The target is the PWWP domain of PWWP domain-containing protein 3 from Schizosaccharomyces pombe.

Target sequence: NGEYVLAKMSSFPWWPARVASQKSIPTEVRERLKRNFRMDNGIFVQFLPSRDYAIISSSNVLPLTVD

Starting nanobody (VHH), numbered sequentially along the chain: QLQLQESGPGLVKPSETLSLTCTVSGGSVISEYVYLSWIRQPPGKGLEWIGHITDGELKLYNPSLENRVTISVDTSKNQFSLKLSSVTAADTAVYYCARLRGSPLLGSYSEYRGQGTLVTVSS

Predicted complex (target, then binder):
């Protein structure tokens, strides 16, 4: 949780994001994400710099290091 | 119209620091929804991302390079740069800079990438 990653979504290039715990996401947003993505075992991420949220499968997430 | 150009030495000695600069023209190096990136392609291999910088504040690096990489931005010169320390022959590659703008959930992005510059690490 809180880790920075590259996340792959559809035809988009690997994109910088931050791993977000479900508890850190407002309840309304979290429930909307679960409805829209319908993904068991997915990782909640916040894409950067736009700061929008998504759920991404673990196979589409690569960790990064922060300077 | 927006263009990126890599510059820096094409030959670097082992154990020294590789230093490259990317000059952006036709637009600002940093703006809303933008991230800046360095990527490389070793001979006969695929593209390997090196690192990203977002919003001008957060620097994100490939873990395999984490302790050797620094990316910085100079907005006054409309440039961003890469330093890779302690190089070996394995760091020989074509290096590219890139500027990406967009949002994955909005479904669109634009990418501008430089032509690439070969850096050879050799005695």
């Amino acid at each position: 949780n809180g880790e920075y990653v590259l996340a792959k979504m559809s035809s988009f290039p690997w994109w910088p994001a931050r791993v977000a715990s479900q508890k850190s996401i407002p309840t309304e947003v979290r429930e909307r994400l679960k409805r829209n993505f319908r993904m068991d075992n997915g990782i909640f991420v916040q894409f950067l710099p736009s700061r929008d949220y998504a759920i991404i499968s673990s196979s589409n997430v690569l960790p990064l290091t922060v300077d | 119209q927006l263009q990126l150009q890599e510059s820096g030495p094409g030959l670097v000695k082992p154990s020294e620091t590789l230093s490259l600069t990317c000059t952006v023209s036709g637009g600002s190096v940093i703006s809303e929804y933008v991230y800046l990136s360095w990527i490389r392609q070793p001979p006969g291999k695929g593209l390997e991302w090196i690192g990203h910088i977002t919003d001008g504040e957060l620097k994100l690096y490939n873990p395999s390079l984490e302790n050797r990489v620094t990316i910085s931005v100079d907005t006054s010169k409309n440039q961003f740069s890469l330093k890779l320390s302690s190089v070996t022959a394995a760091d020989t590659a074509v290096y590219y800079c890139a500027r990406l703008r967009g949002s994955p959930l909005l479904g669109s992005y634009s990418e501008y990438r430089g032509q690439g510059t070969l850096v050879t690490v050799s005695s």

All structures and binding outcomes described here come from computation, not from measurement.

The first design makes the change S103R in the binder's CDR3, and predicted binding is essentially unchanged. A small hydroxyl side chain gives way to a long, positively charged one, but neither version can be placed reliably on the target, so there are no contacts to compare. The starting sequence remains the baseline, the best design so far and the one on which each new change is made.

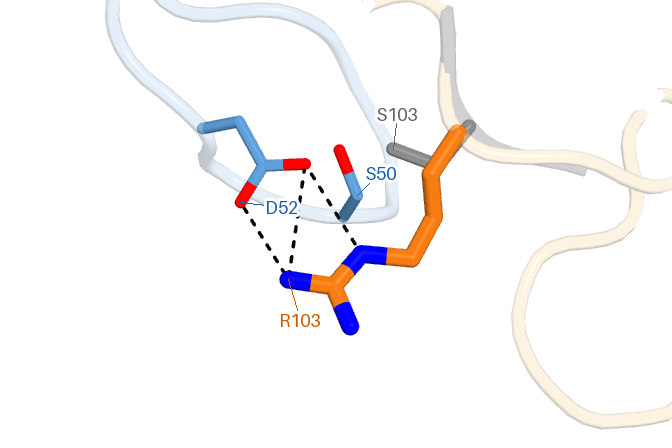
S103R is shown with target S50 and D52, with the old side chain in gray, the new one in orange and the target's residues in blue. Dashes in these pictures mark polar contacts in a single prediction; the text follows the consensus of the predictions, so the two can differ.

Combining two CDR3 changes, L100Y/P104I, reduces predicted binding. One adds an aromatic ring, and the other replaces a rigid proline with a branched aliphatic residue. The binding mode is uncertain before and after, and this design alone cannot show which change is responsible.

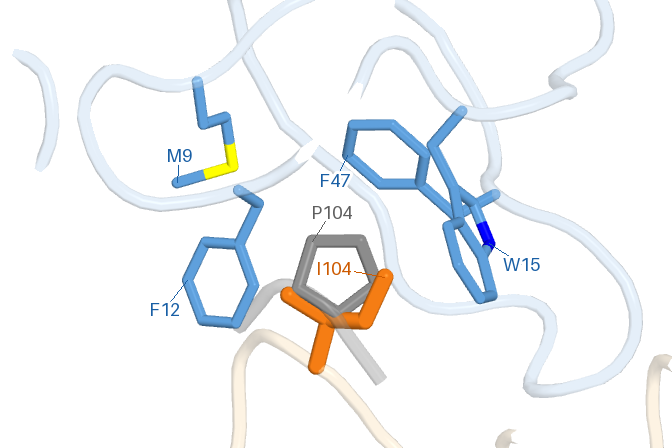
P104I is shown with target M9, F12, W15 and F47.

T54W/G102K is predicted to be damaging. It puts a bulky indole into CDR2 and a charged side chain in place of a flexible CDR3 glycine. Either could disturb its loop, but without a dependable model of the complex the cause stays open.

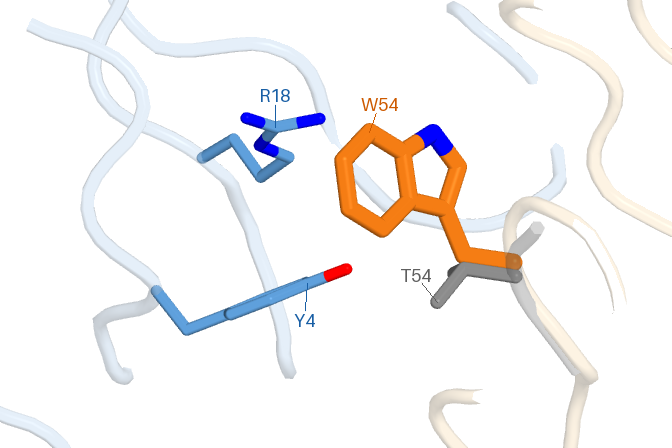
T54W is shown with target Y4 and R18, with the old binder laid onto the new pose.

With P104F, predicted binding is reduced. Phenylalanine keeps this CDR3 position hydrophobic while adding bulk and releasing the constraint that proline places on the backbone. The loop may need proline's shape, although no trustworthy contacts are available to support that inference.

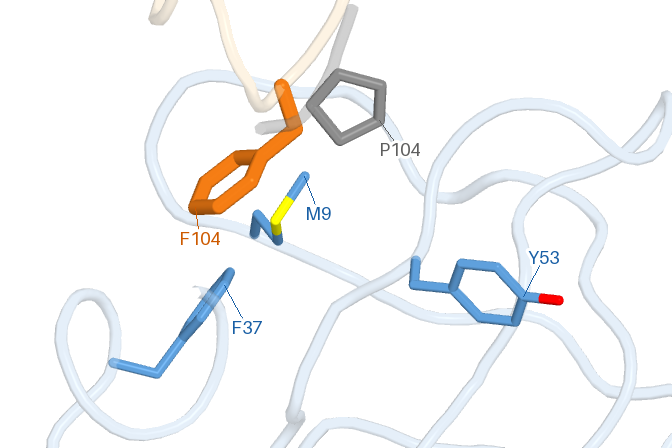
P104F appears with target M9, F37 and Y53, with the old binder superimposed on the new pose.

L105V, one residue further along CDR3, is predicted to be tolerated. Shortening the aliphatic side chain makes little difference, and the nanobody's position on the target is still unresolved. The baseline keeps its leucine.

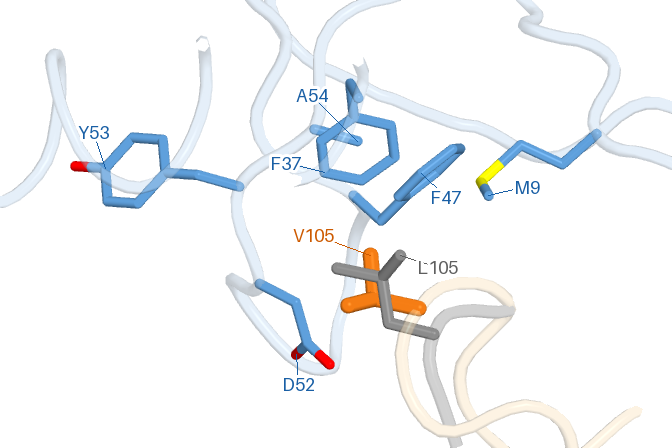
L105V is shown with target M9, F37, F47, D52, Y53 and A54.

The change P104Y reduces predicted binding. Tyrosine offers a hydroxyl that phenylalanine lacks, yet both fall behind proline. This suggests a cost in losing the compact ring or in adding a large one, though the modelled complex is too uncertain to say which.

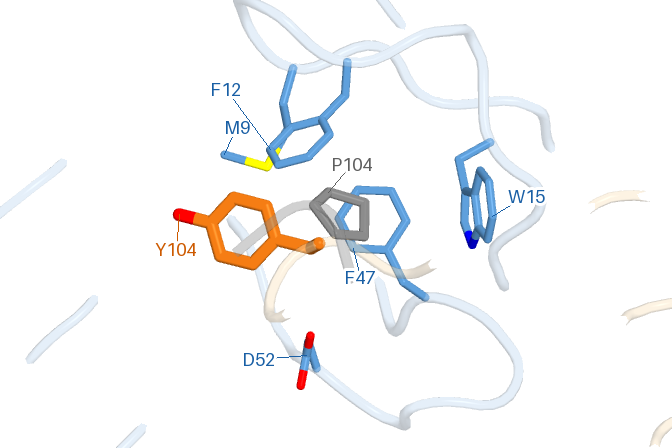
P104Y is shown with target M9, F12, W15, F47 and D52.

In CDR2, D55I probably reduces predicted binding. It exchanges a negative charge for a hydrophobic side chain that can form neither salt bridges nor hydrogen bonds. Neither design settles into a clear orientation, so no particular lost contact can be named.

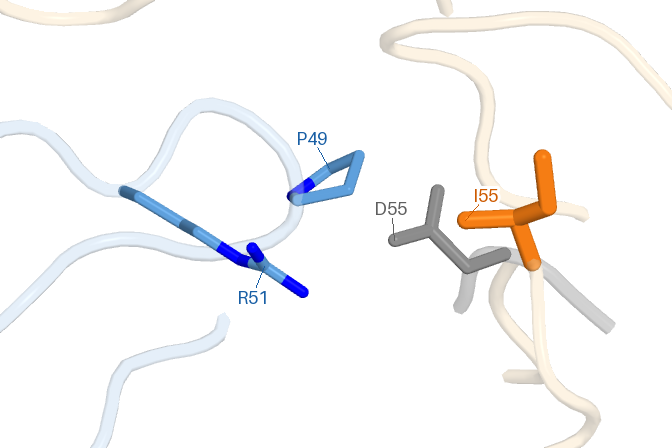
D55I appears with target P49 and R51.

L58I, also in CDR2, is predicted to be damaging, with some doubt. The two residues match in size and are similarly hydrophobic, but isoleucine branches closer to the backbone. Shape may therefore matter here, although there is no reliable interface in which to check it.

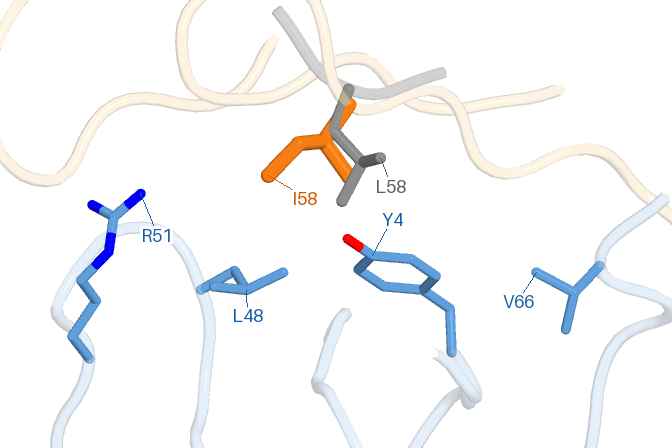
L58I is shown with target Y4, L48, R51 and V66.

At the neighboring CDR2 position, K59T leaves predicted binding reduced. Threonine removes both the positive charge and the long aliphatic stem of lysine. How either version meets the target is unclear, so contacts offer no explanation.

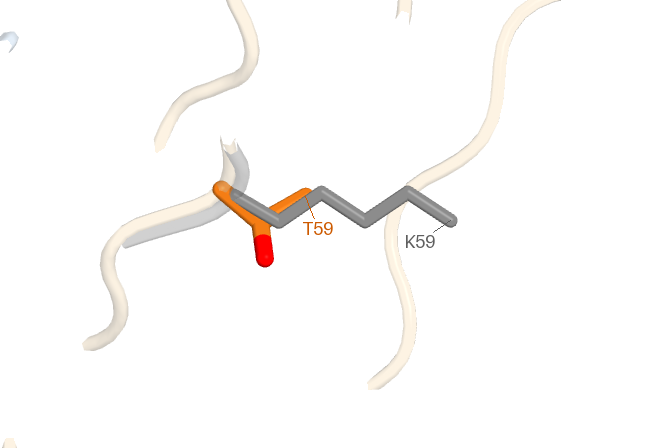
K59T is shown with the old binder laid onto the new pose and no target residue close enough to be drawn.

K59S is predicted to be damaging. Serine is short and polar like threonine but is unbranched, so branching alone is unlikely to account for both results. The binder's placement remains in doubt.

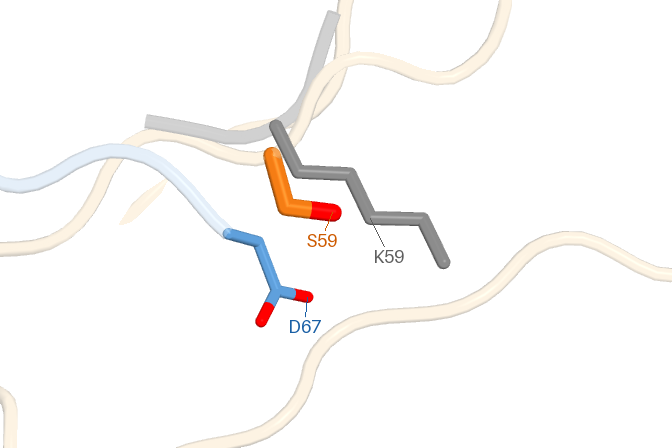
K59S is shown with target D67.

With K59V, predicted binding is probably reduced, again without a well-defined complex. Short replacements seem to fall behind whether they are polar or hydrophobic, which points to lysine's length, its charge or both. The baseline is still the starting sequence.

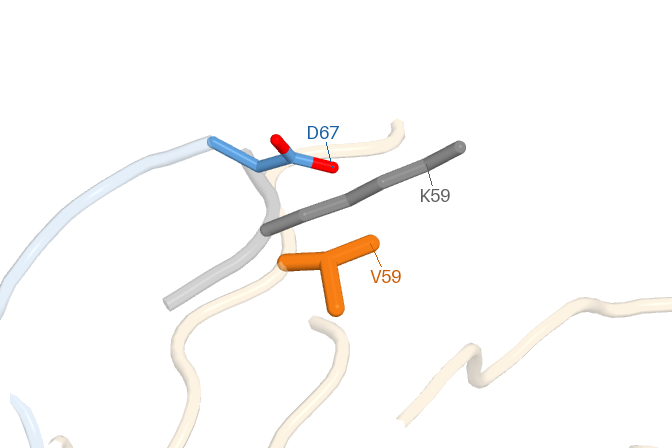
K59V is shown with target D67.

L100Y on its own greatly improves predicted binding. With leucine at this CDR3 position the nanobody has no dependable placement, whereas with tyrosine it adopts a defined one in which Y100 lies against target P13 and W15. An aromatic ring offers a broad, flat face that suits both proline and tryptophan, which plausibly explains the gain. Since L100Y/P104I falls behind the same starting sequence, P104I appears to be the damaging half of that pair. L100Y is carried forward into the new baseline.

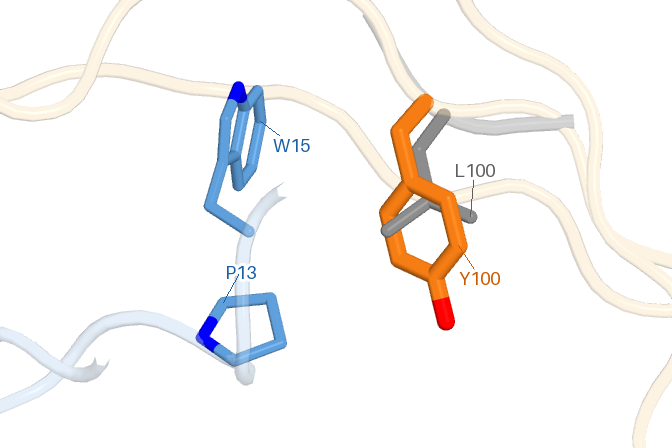
L100Y is shown with target P13 and W15.

Made on this baseline, L58I is predicted to be severely damaging. Binder L58 rests against the ring of target Y4, and with isoleucine the complex can no longer be modelled with confidence. Leucine's branch lies further from the backbone and may reach the tyrosine in a way that isoleucine cannot. The result agrees with the more tentative one on the starting sequence, and L58 stays.

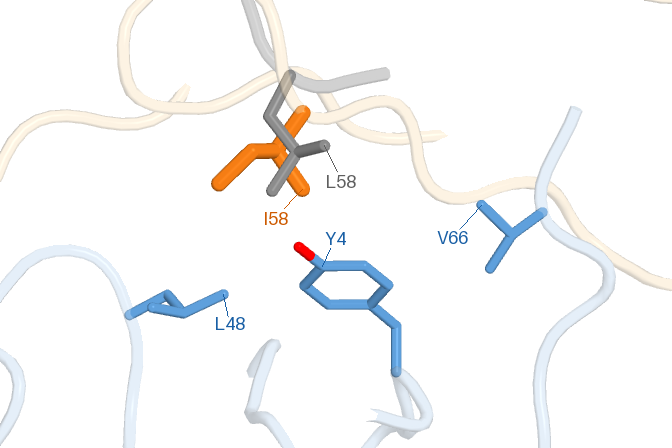
L58I is shown with target Y4, L48 and V66.

The CDR3 pair S103R/L105G is predicted to be advantageous. Binder S103 forms a hydrogen bond to target D52, whereas R103 lies against target S50. Binder L105 contacts target M9, D52, Y53 and A54; glycine gives up that packing and makes a backbone hydrogen bond to target D52. The backbone of binder L106 gains a hydrogen bond to the same aspartate.

Glycine may let the loop turn its backbone toward the carboxylate, and arginine brings positive charge to the same area. S103R alone is neutral on the starting sequence, but that design lacks Y100, so it does not settle how the credit divides here. Both changes join L100Y in the baseline.

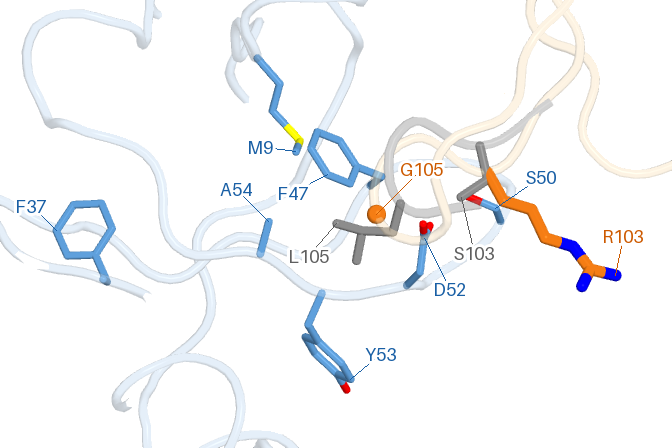
S103R/L105G is shown with target M9, F37, F47, S50, D52, Y53 and A54.

Y35L/K59T, spanning CDR1 and CDR2, reduces predicted binding. Binder Y35 sits against target W15 and P16 and forms a hydrogen bond to the backbone of target W14. Leucine retains the packing but has no hydroxyl for that bond. Binder K59 lies along target D67 and pairs with it backbone to backbone, whereas T59 makes a hydrogen bond to the D67 backbone without the packing.

Nearby contacts shift as well. Binder H52 leaves target L6 and L64 for P16, binder T54 moves from target L48 to P49, and binder L60 picks up target P16. Either change could contribute to the loss, and because K59T is already unfavorable on the starting sequence, the missing tyrosine hydroxyl cannot be singled out. Neither is kept.

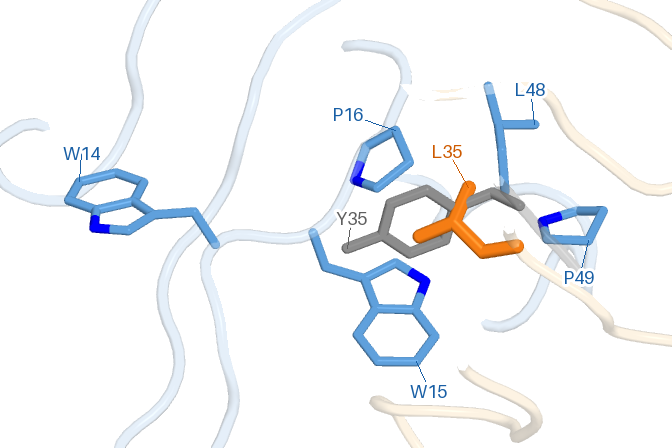
Y35L is shown with target W14, W15, P16, L48 and P49.

With P104S, predicted binding is sharply reduced. In the baseline, binder P104 nestles among the aromatic side chains of target F12, W15 and F47, and with serine the nanobody loses its defined placement. Proline's ring packs well against aromatic faces and also stiffens the loop, while serine is polar and more flexible. Isoleucine, phenylalanine and tyrosine also fare poorly here, so the likely requirement is proline's particular shape, beyond simple hydrophobicity. The baseline retains P104.

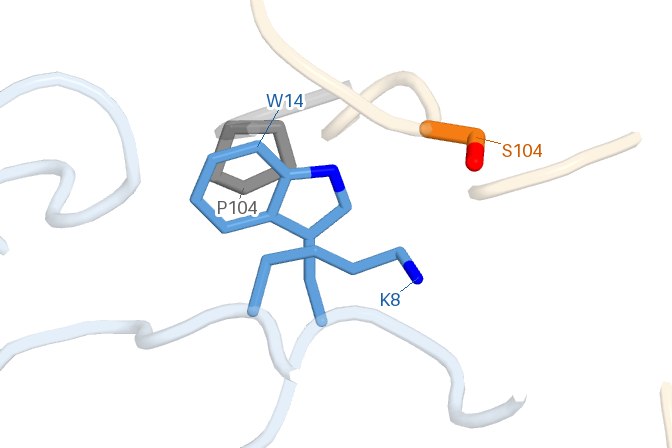
P104S appears with target K8 and W14, with the old binder overlaid on the new pose.

L106K in CDR3 improves predicted binding. Binder L106 meets target D52 through a backbone hydrogen bond, whereas K106 rests against that residue. Binder G105 loses its own backbone hydrogen bond to the aspartate, and binder R103 gains a salt bridge with it. A lysine plausibly suits this acidic spot better than a leucine does, but the modelled salt bridge belongs to the arginine, so part of the benefit may come from a rearranged loop. L106K is added to the baseline.

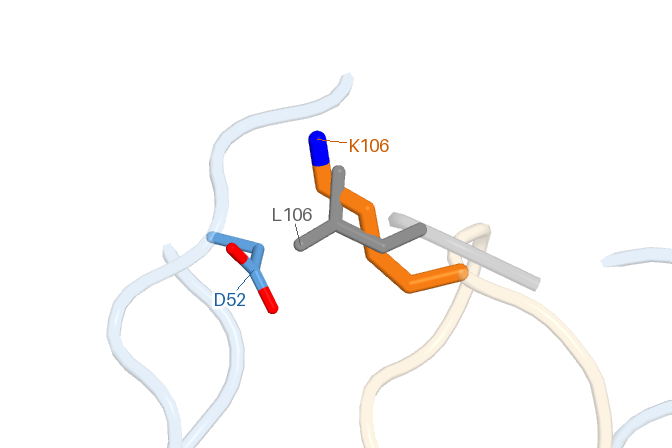
L106K is shown with target D52.

T54I/G105I, in CDR2 and CDR3, is predicted to be damaging. Binder T54 contacts target L48, and isoleucine extends this to target P16 and P49. Binder G105 only grazes target M9 and F12, while I105 lies against target D52. Elsewhere, binder Y35 gains contact with target P49 but loses its hydrogen bond to the backbone of target W14, and binder W49 and H52 both come away from target L6.

The new side chains may gain local packing at the price of shifting the rest of the interface. Their effects cannot be separated in this design, and neither change is carried forward.

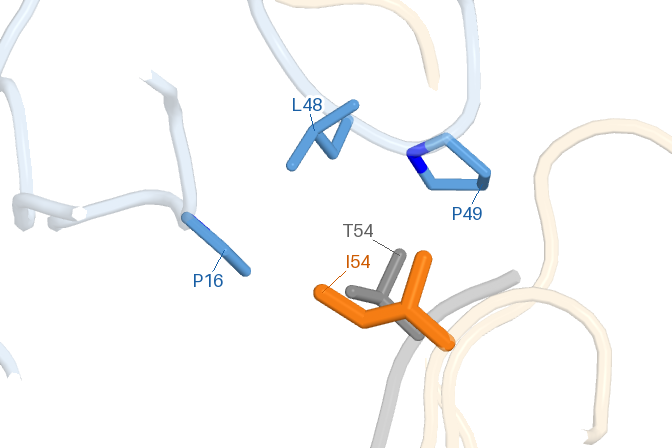
T54I is shown with target P16, L48 and P49.

The best design overall carries L100Y/S103R/L105G/L106K, all in CDR3. Its predicted binding is greatly improved over the start, and its interface is modelled with moderate confidence.

Final sequence: QLQLQESGPGLVKPSETLSLTCTVSGGSVISEYVYLSWIRQPPGKGLEWIGHITDGELKLYNPSLENRVTISVDTSKNQFSLKLSSVTAADTAVYYCARYRGRPGKGSYSEYRGQGTLVTVSS

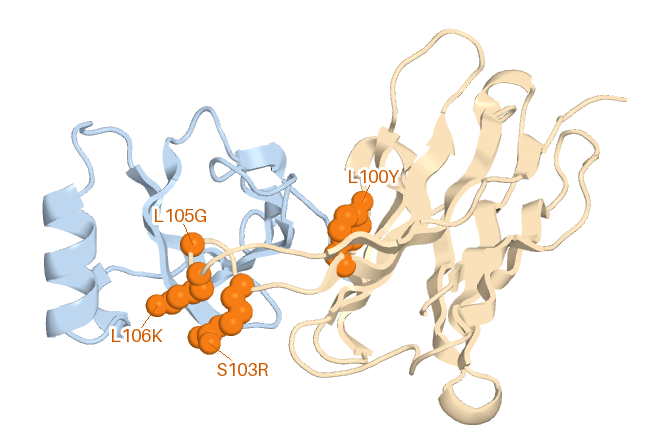
The whole final complex is shown with the target in pale blue, the binder in pale orange and the side chains that differ from the start as orange spheres.

Against this target, the predictions favor a CDR3 that presents rings to the aromatic and proline surface formed by target F12, P13, W15 and F47. Tyrosine at binder position 100 gives the largest predicted gain, proline at 104 fits among the aromatic side chains, and binder Y109, which is never varied, covers target F12, P13 and W15. Around target S50 and D52, they favor a flexible, positively charged stretch of binder, with arginine at 103 and glycine at 105 taken together, and lysine at 106.

Outside CDR3, the favored design keeps binder L58 against target Y4, the long K59 along target D67, and the acidic D55 in a salt bridge with target R51, although the support for D55 is tentative. It also keeps binder Y35, which combines packing with a hydrogen bond to the backbone of target W14. Several untested binder positions complete the modelled interface: Y33 touches target S50; W49, H52 and L60 cover a hydrophobic patch made of target Y4, L6, L62, L64 and V66; and Y61 and P63 lie along the end of the target chain, where Y61 pairs with the backbone of target T65.

The predictions argue against replacing binder P104, moving the branch of L58 toward the backbone, or shortening K59. Larger hydrophobic residues at binder position 54 also warrant caution, though they are tested only alongside other changes. Extra local packing is not favored in itself, particularly when it comes with the loss of a hydrogen bond and of contacts elsewhere in the interface.